The target is the cellulose biosynthesis protein BcsD from Alloalcanivorax.

Target sequence: MDRDAISARSLAYHQEQQCDAQWRDFLSVLVAELGQLSGREESLEFFRHLGHRLAERLPLQEQDTLHGLEQAINAHWRRMDWGWCLFSAQQNMITILHGAWPELDKRPGCLWPLAMASLLEGVYERWLRGQGGGEVSVKMLSAVSGEPMEFCYGR

Starting minibinder sequence: DEEERRYESALDAAMKLHRLLRHGSDDEAEEAYEEAREIFDEAGDLSLRARIFYENAKREYLERKARKQ

In silico complex, binder last:
């Protein structure tokens, strides 16, 4: 076995450790079944709502800078083992990159990436509102299995 | 790049005002307001998303100042 194959085996092992075995299969099934109870759009809105409620349990203090906000949010993500984020300010939008998000269901075509991204839309939107951002929504730009997710705040 | 840095600095000033209105002294909030106002009065339309943060904070500052006076 060459060094690249050994490294890939180690990476796969660590990815499997992101969620306790007692919850991994249950959460995977739960999300898949919730996605089948109603239409796709309705299901994703439900997960967005869950994101709003999750943010209520993850308070942030007001921050002086975008970098400070990023650091405060990453303290939550690190504590939860939900990866990391990176904010970038641009003329017409603020973009958010979110890597190493928990991916418990990796079957091709499963709902998990979209459900997770919809939940994160809700979390980030609630947090930015608390920083003075007003009624502007956070929307996913990409939610691809195995890749960082991208979001924008603004149109 | 240089434009991204300018957009971030404007946003930072608006965010700082927002925080100091809640957690700072009246002098700190006033200083933060004057700093933000200077940036946003000069910037025109270059900082579109930061302007949302600024206008919200500005409204709050002026309302609180009127209430205290």
């Amino acid at each position: 076995m060459d060094r690249d194959a050994i490294s890939a085996r180690s990476l796969a092992y660590h990815q499997e450790q992101q969620c306790d075995a007692q919850w991994r299969d249950f959460l995977s099934v739960l999300v898949a079944e919730l996605g089948q109870l109603s239409g796709r759009e309705e299901s994703l809105e439900f997960f967005r709502h869950l994101g709003h409620r999750l943010a209520e349990r993850l308070p942030l203090q007001e921050q002086d800078t975008l970098h400070g906000l990023e650091q405060a949010i990453n303290a939550h993500w690190r504590r939860m083992d939900w990866g990391w984020c990176l904010f970038s300010a641009q003329q017409n939008m603020i973009t958010i990159l979110h890597g190493a998000w928990p991916e418990l269901d990796k079957r091709p075509g499963c709902l998990w990436p979209l459900a997770m991204a919809s939940l994160l839309e809700g979390v980030y939107e609630r947090w930015l509102r608390g920083q003075g951002g007003g009624e502007v929504s956070v929307k996913m730009l990409s939610a691809v299995s195995g890749e960082p997710m991208e979001f924008c705040y603004g149109r | 790049d240089e434009e991204e840095r300018r957009y971030e600095s404007a946003l930072d000033a608006a965010m700082k005002l927002h925080r100091l209105l809640r957690h700072g002294s009246d002098d700190e909030a006033e200083e933060a307001y004057e700093e933000a106002r200077e940036i946003f009065d000069e910037a025109g339309d270059l900082s579109l998303r930061a302007r949302i943060f600024y206008e919200n904070a500005k409204r709050e500052y002026l309302e609180r100042k009127a209430r205290k006076q």

All structures here are computed models, and the binding outcomes are predicted from them rather than measured.

## Mutant 1: L46->R

The binder swap L46->R scores below the starting design. L46 lies in a loop and only grazes target Q91. With arginine there, the binder cannot be placed reliably on the target. So faint an original contact does not explain the drop, and leucine stays.

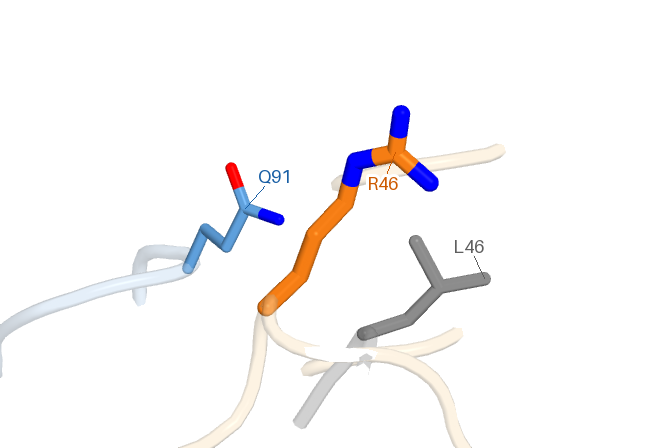
L46->R near target Q91, overlaid on the earlier design's pose, with the old side chain gray, the new one orange and the target residue blue. Each close-up shows one of several predicted models, with close polar atoms joined by dashes; the text follows the consensus of the predictions, so the two can differ.

## Mutant 2: R22->E

In the binder's first helix, R22->E scores far below the starting design. R22 rests against target E62 and forms a salt bridge with it. The mutant has no dependable pose, but the likely problem is charge: the swap replaces an attractive pair with two acids that would repel each other.

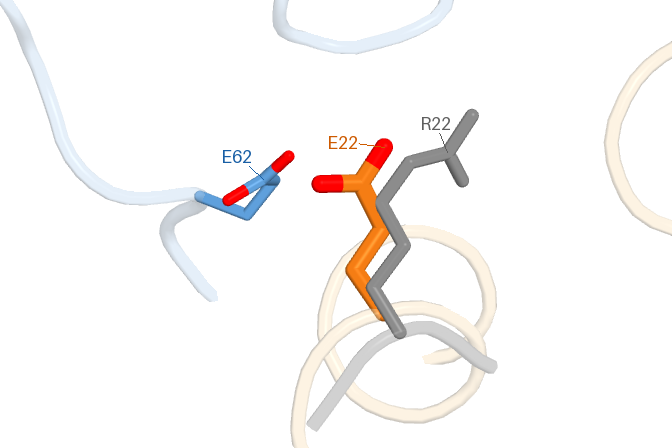
R22->E beside target E62, with the mutant laid onto the earlier pose.

## Mutant 3: H18->Q

H18->Q, also in the first helix, puts the mutant far below the starting design. Binder H18 fits against target E62, Q131 and G132 and hydrogen-bonds to the backbone of G130. Glutamine can also form hydrogen bonds, yet the binder's placement becomes uncertain. This suggests that the flat ring's shape matters along with its polarity.

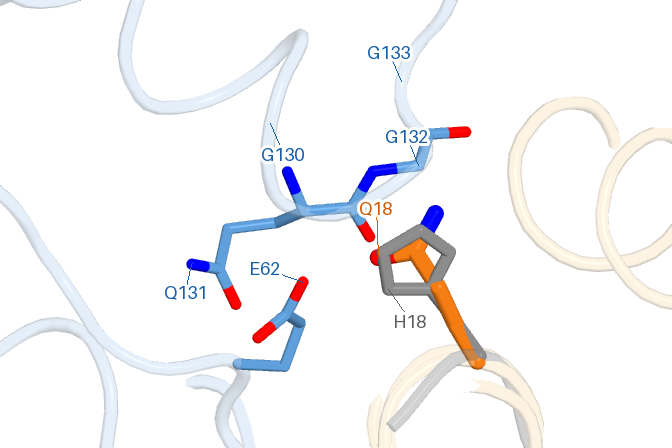
H18->Q superimposed on the earlier pose, among target E62 and G130 to G133.

## Mutant 4: D12->H

With D12->H, the binder scores below the starting design. From the first helix, D12 touches target T65 and hydrogen-bonds to the backbone of L66. A short carboxylate is well suited to accepting a bond from a backbone amide. The bulkier histidine probably cannot reproduce that geometry, though its model is too uncertain to confirm this.

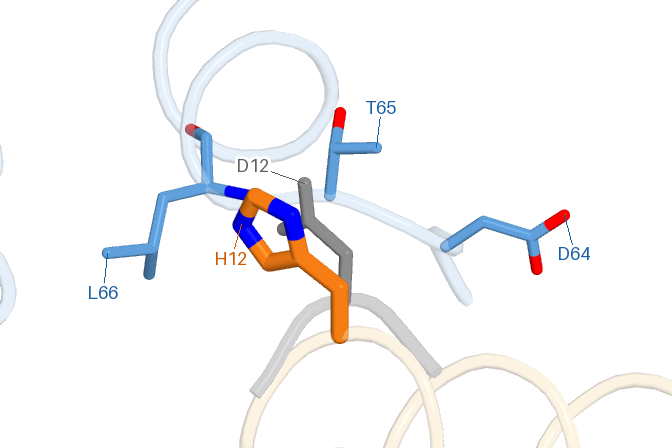
D12->H alongside target D64, T65 and L66.

## Mutant 5: L46->Y

Back in the binder's loop, L46->Y scores below the starting design. Leucine's glancing contact with target Q91 gives way to a complex with no well-defined arrangement. Arginine and tyrosine are both larger than leucine and both do worse, so the loop may have little room for bulk, but the contacts do not establish a cause.

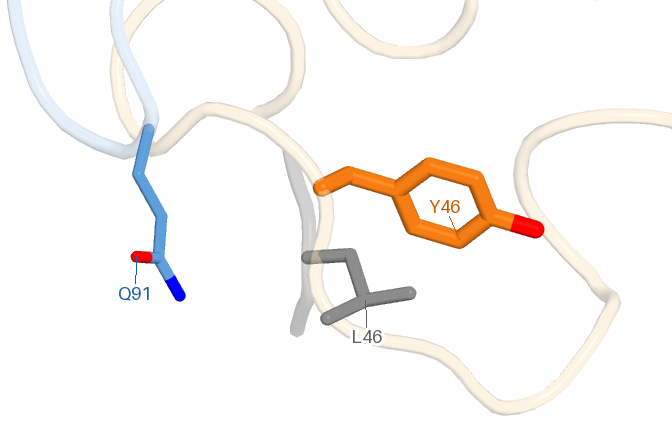
L46->Y next to target Q91.

## Mutant 6: N56->D

The third-helix swap N56->D scores far below the starting design. Binder N56 hydrogen-bonds to the backbone of target G132, whereas the mutant yields no trustworthy pose. Aspartate is nearly the same size but is charged and lacks the amide's donor group. A plausible reading is that this site needs a donor facing a backbone carbonyl.

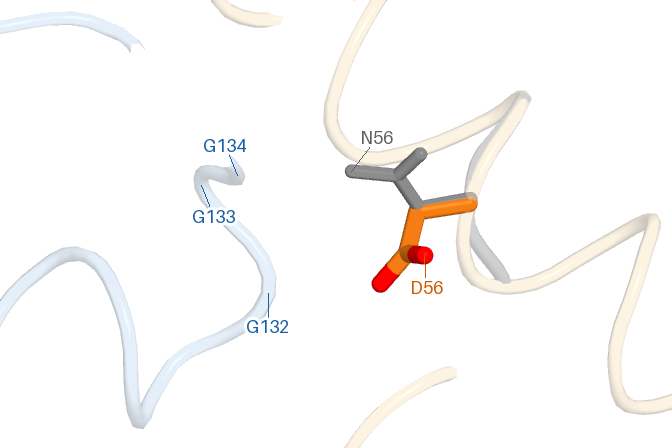
N56->D near target G132, G133 and G134, shown on the earlier pose.

## Mutant 7: E4->M

E4->M, near the start of the first helix, lands far below the starting design. Binder E4 makes a hydrogen bond to target S88, which the largely nonpolar methionine is poorly equipped to replace. The mutant's position on the target is unresolved, and one bond may not account for so large a fall.

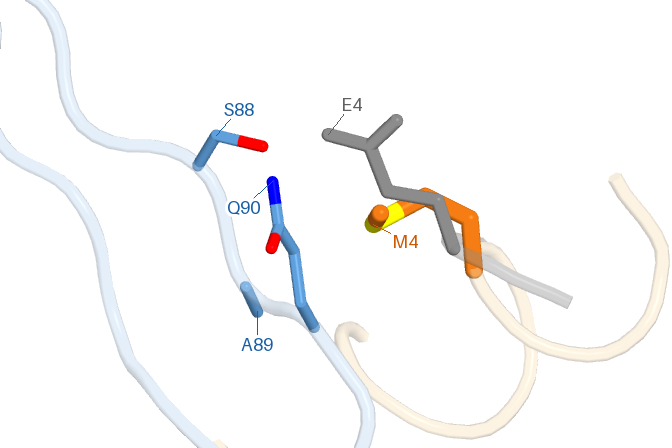
E4->M overlaid on the earlier pose, with target S88, A89 and Q90.

## Mutant 8: H18->N

The binder carrying H18->N scores below the starting design. Asparagine offers a hydrogen-bond donor, but probably covers less of the surface that histidine meets at target E62, Q131 and G132. No reliable new contacts can be read. The setback is milder than with glutamine, yet neither amide substitutes for the ring.

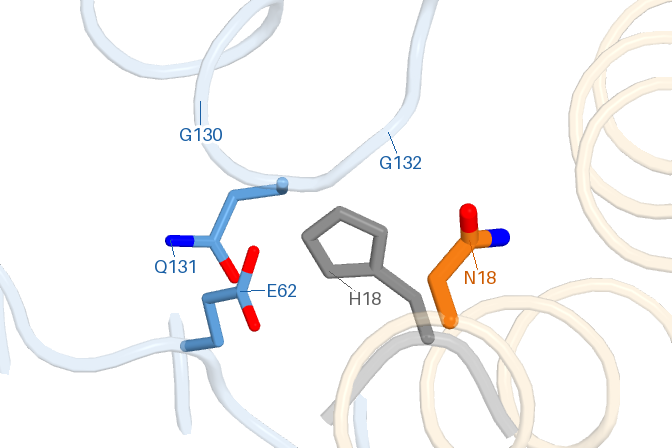
H18->N with target E62, G130, Q131 and G132.

## Mutant 9: Y7->I

Y7->I in the first helix scores above the starting design. Isoleucine lies against target A89, Q90 and Q91, just as tyrosine does. Elsewhere, binder R49 gains contact with target V136, and binder E4 loses its hydrogen bond to target S88. The smaller nonpolar side chain may let the helices settle more favorably against this stretch. The swap is carried forward, making this the best design so far.

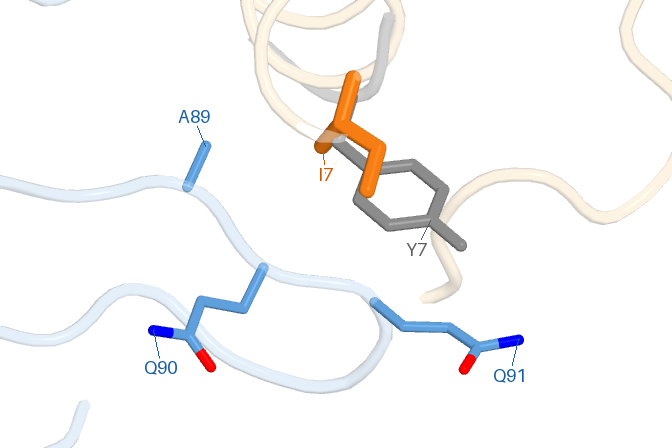
Y7->I against target A89, Q90 and Q91.

## Mutant 10: R19->E

Added to the I7 design, R19->E scores far below the best design so far. Binder R19, in the first helix, runs along target E62, Q63 and D64 and forms a salt bridge with D64. The mutant cannot be positioned with confidence. As at binder position 22, the likely cause is an acid facing an already acidic loop.

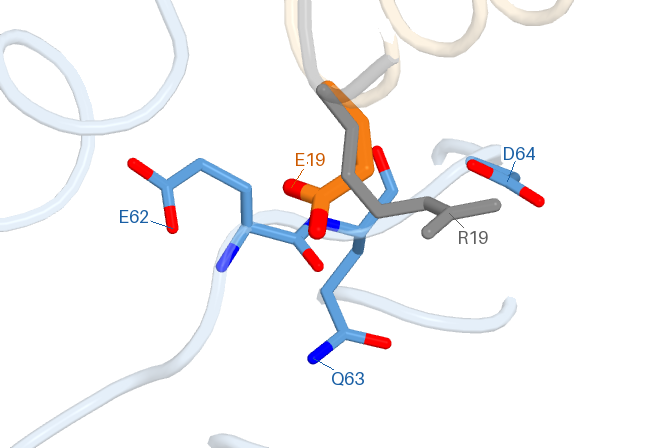
R19->E laid onto the earlier pose, beside target E62, Q63 and D64.

## Mutant 11: R19->G

R19->G leaves the binder far below the best design so far. Glycine has no side chain to pair with target D64 or cover its neighbors, and no clear pose emerges. Since this swap adds no acid, the loss of arginine itself appears costly, although glycine's tendency to loosen a helix could contribute.

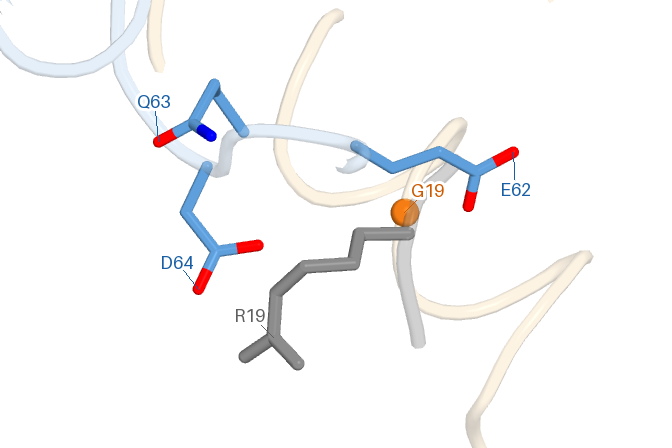
R19->G facing target E62, Q63 and D64.

## Mutant 12: R49->I

Early in the third helix, R49->I scores far above the best design so far. Binder R49 contacts target M93, I94, V136, Y153 and G154 without forming a salt bridge. Isoleucine keeps all of these but G154 and adds target N92, while binder I52 comes into contact with target V136.

This patch is largely hydrophobic. A compact, branched hydrocarbon probably fills it without the cost of drawing a charged group out of water, and may let the helix sit closer. I49 joins I7 in the new best design so far.

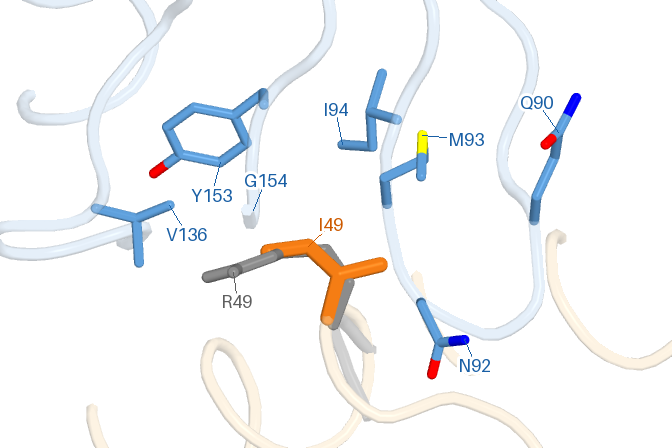
R49->I among target Q90, N92, M93, I94, V136, Y153 and G154.

## Mutant 13: R19->E

Repeated on the design with I7 and I49, R19->E scores far below the best design so far. Binder R19 touches target E62 and forms a salt bridge with D64. The glutamate holds no consistent target contact, and the binder adopts a different pose. The improved hydrophobic fit apparently cannot offset a charge reversal at the acidic loop.

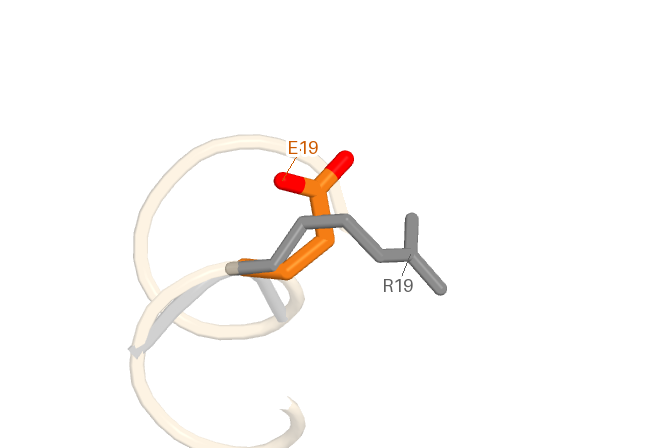
R19->E, with the old binder laid onto the new pose and no target residue close enough to draw.

## Mutant 14: E60->L

E60->L in the third helix scores about level with the best design so far. Neither side chain keeps contact with the target. Binder H18 loses its hydrogen bond to the target G130 backbone, and binder H23 no longer nestles against target E62, yet neither loss shows in the outcome. The swap is not kept.

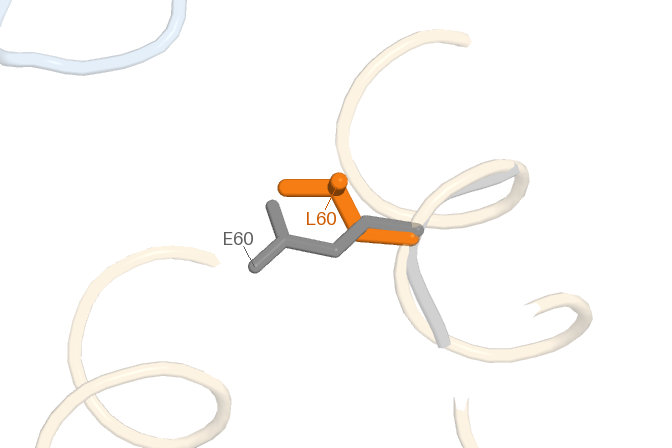
E60->L, with no target residue near enough to show.

## Mutant 15: E38->R

The second-helix swap E38->R roughly ties with the best design so far. Neither residue engages the target, and the only contact change is the loss of packing between binder H23 and target E62. This charge reversal is presumably tolerated because it lies outside the interface. E38 stays.

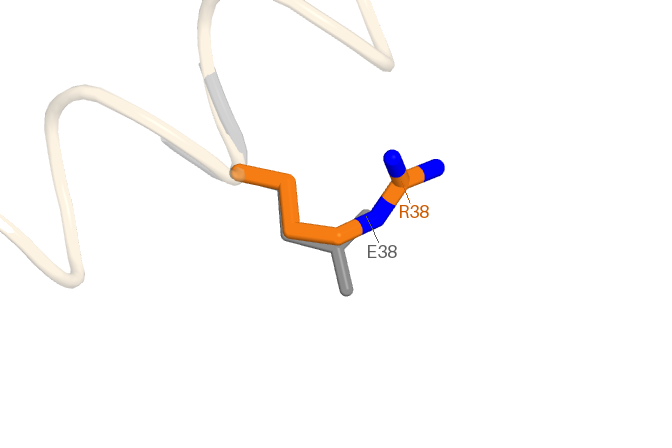
E38->R, with no target residue within drawing range.

## Mutant 16: K68->G

With K68->G, the binder scores about the same as the best design so far. Position 68 is at the far end of the third helix, where neither lysine nor glycine has a lasting target contact. Added flexibility so near the terminus probably matters little, and the swap is not carried forward.

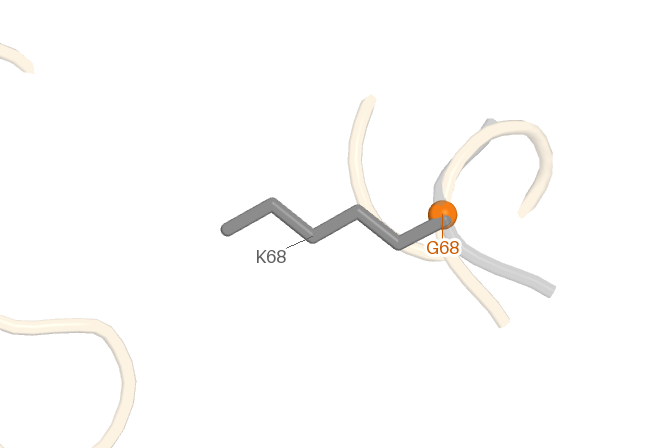
K68->G, with no target residue close enough to appear.

## Mutant 17: I7->Q

I7->Q in the first helix scores below the best design so far. Glutamine trades isoleucine's packing against target A89, Q90 and Q91 for a hydrogen bond to Q91. Binder E8 and I49 gain contact with target L66 and G154, respectively, and the backbone of binder D45 bonds to target Q91.

However, binder S47 loses its hydrogen bonds to the backbone of target Q90 and Q91, and binder L48 loses its backbone-to-backbone bond with Q91. The new contacts seem not to repay the lost packing and bonds, so I7 stays.

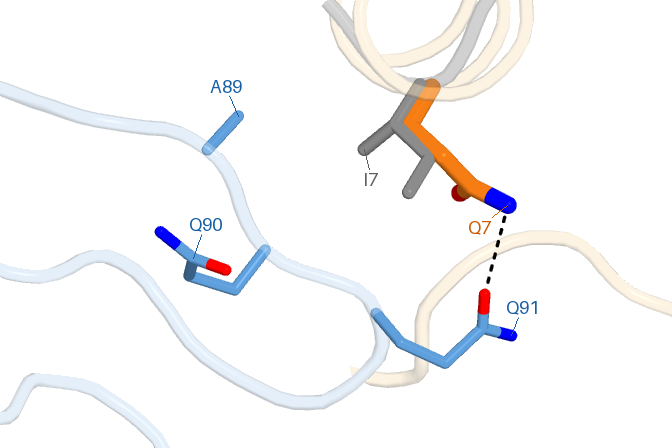
I7->Q beside target A89, Q90 and Q91.

## The final design and what BcsD wants

The best design overall is mutant 12, which carries Y7->I and R49->I. It scores far above the starting design, and its interface is predicted with confidence.

Final sequence: DEEERRIESALDAAMKLHRLLRHGSDDEAEEAYEEAREIFDEAGDLSLIARIFYENAKREYLERKARKQ

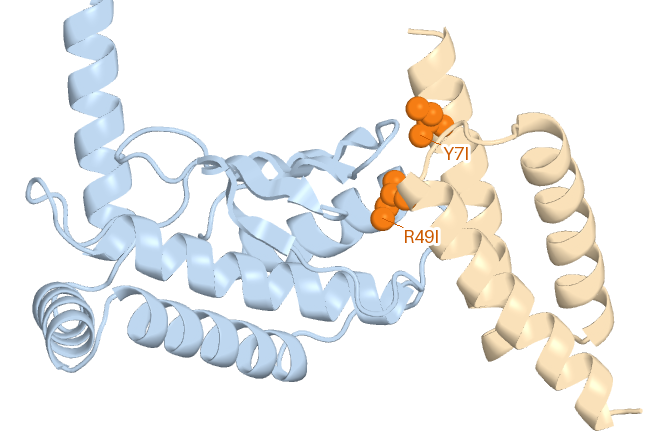
The whole final complex, with the target pale blue, the binder pale orange and the side chains from Y7->I and R49->I as orange spheres.

The predictions favor compact nonpolar side chains at binder positions 49 and 7. Isoleucine at 49 brings the largest gain, against the patch around target M93, I94, V136 and Y153. At 7, facing target A89 to Q91, isoleucine does better than tyrosine or glutamine. Binder L11, M15, I52 and F53 supply further modeled packing, and S47 and L48 bond to the target backbone, though no swap tests these positions directly.

Opposite target E62 and D64, the predictions favor positive charge, supplied by binder R22 and R19. They also favor keeping the polar side chains that meet the target's backbone: aspartate at binder position 12, histidine at 18 and asparagine at 56. Binder E4, which bonds to target S88 again in the final model, is preferred over methionine.

The binder changes predicted to hurt, and so best avoided, include acids at 19, 22 or 56, glycine at 19, amides at 18, histidine at 12, and arginine or tyrosine at 46. The swaps at 38, 60 and 68, outside the contact surface, offer no predicted gain.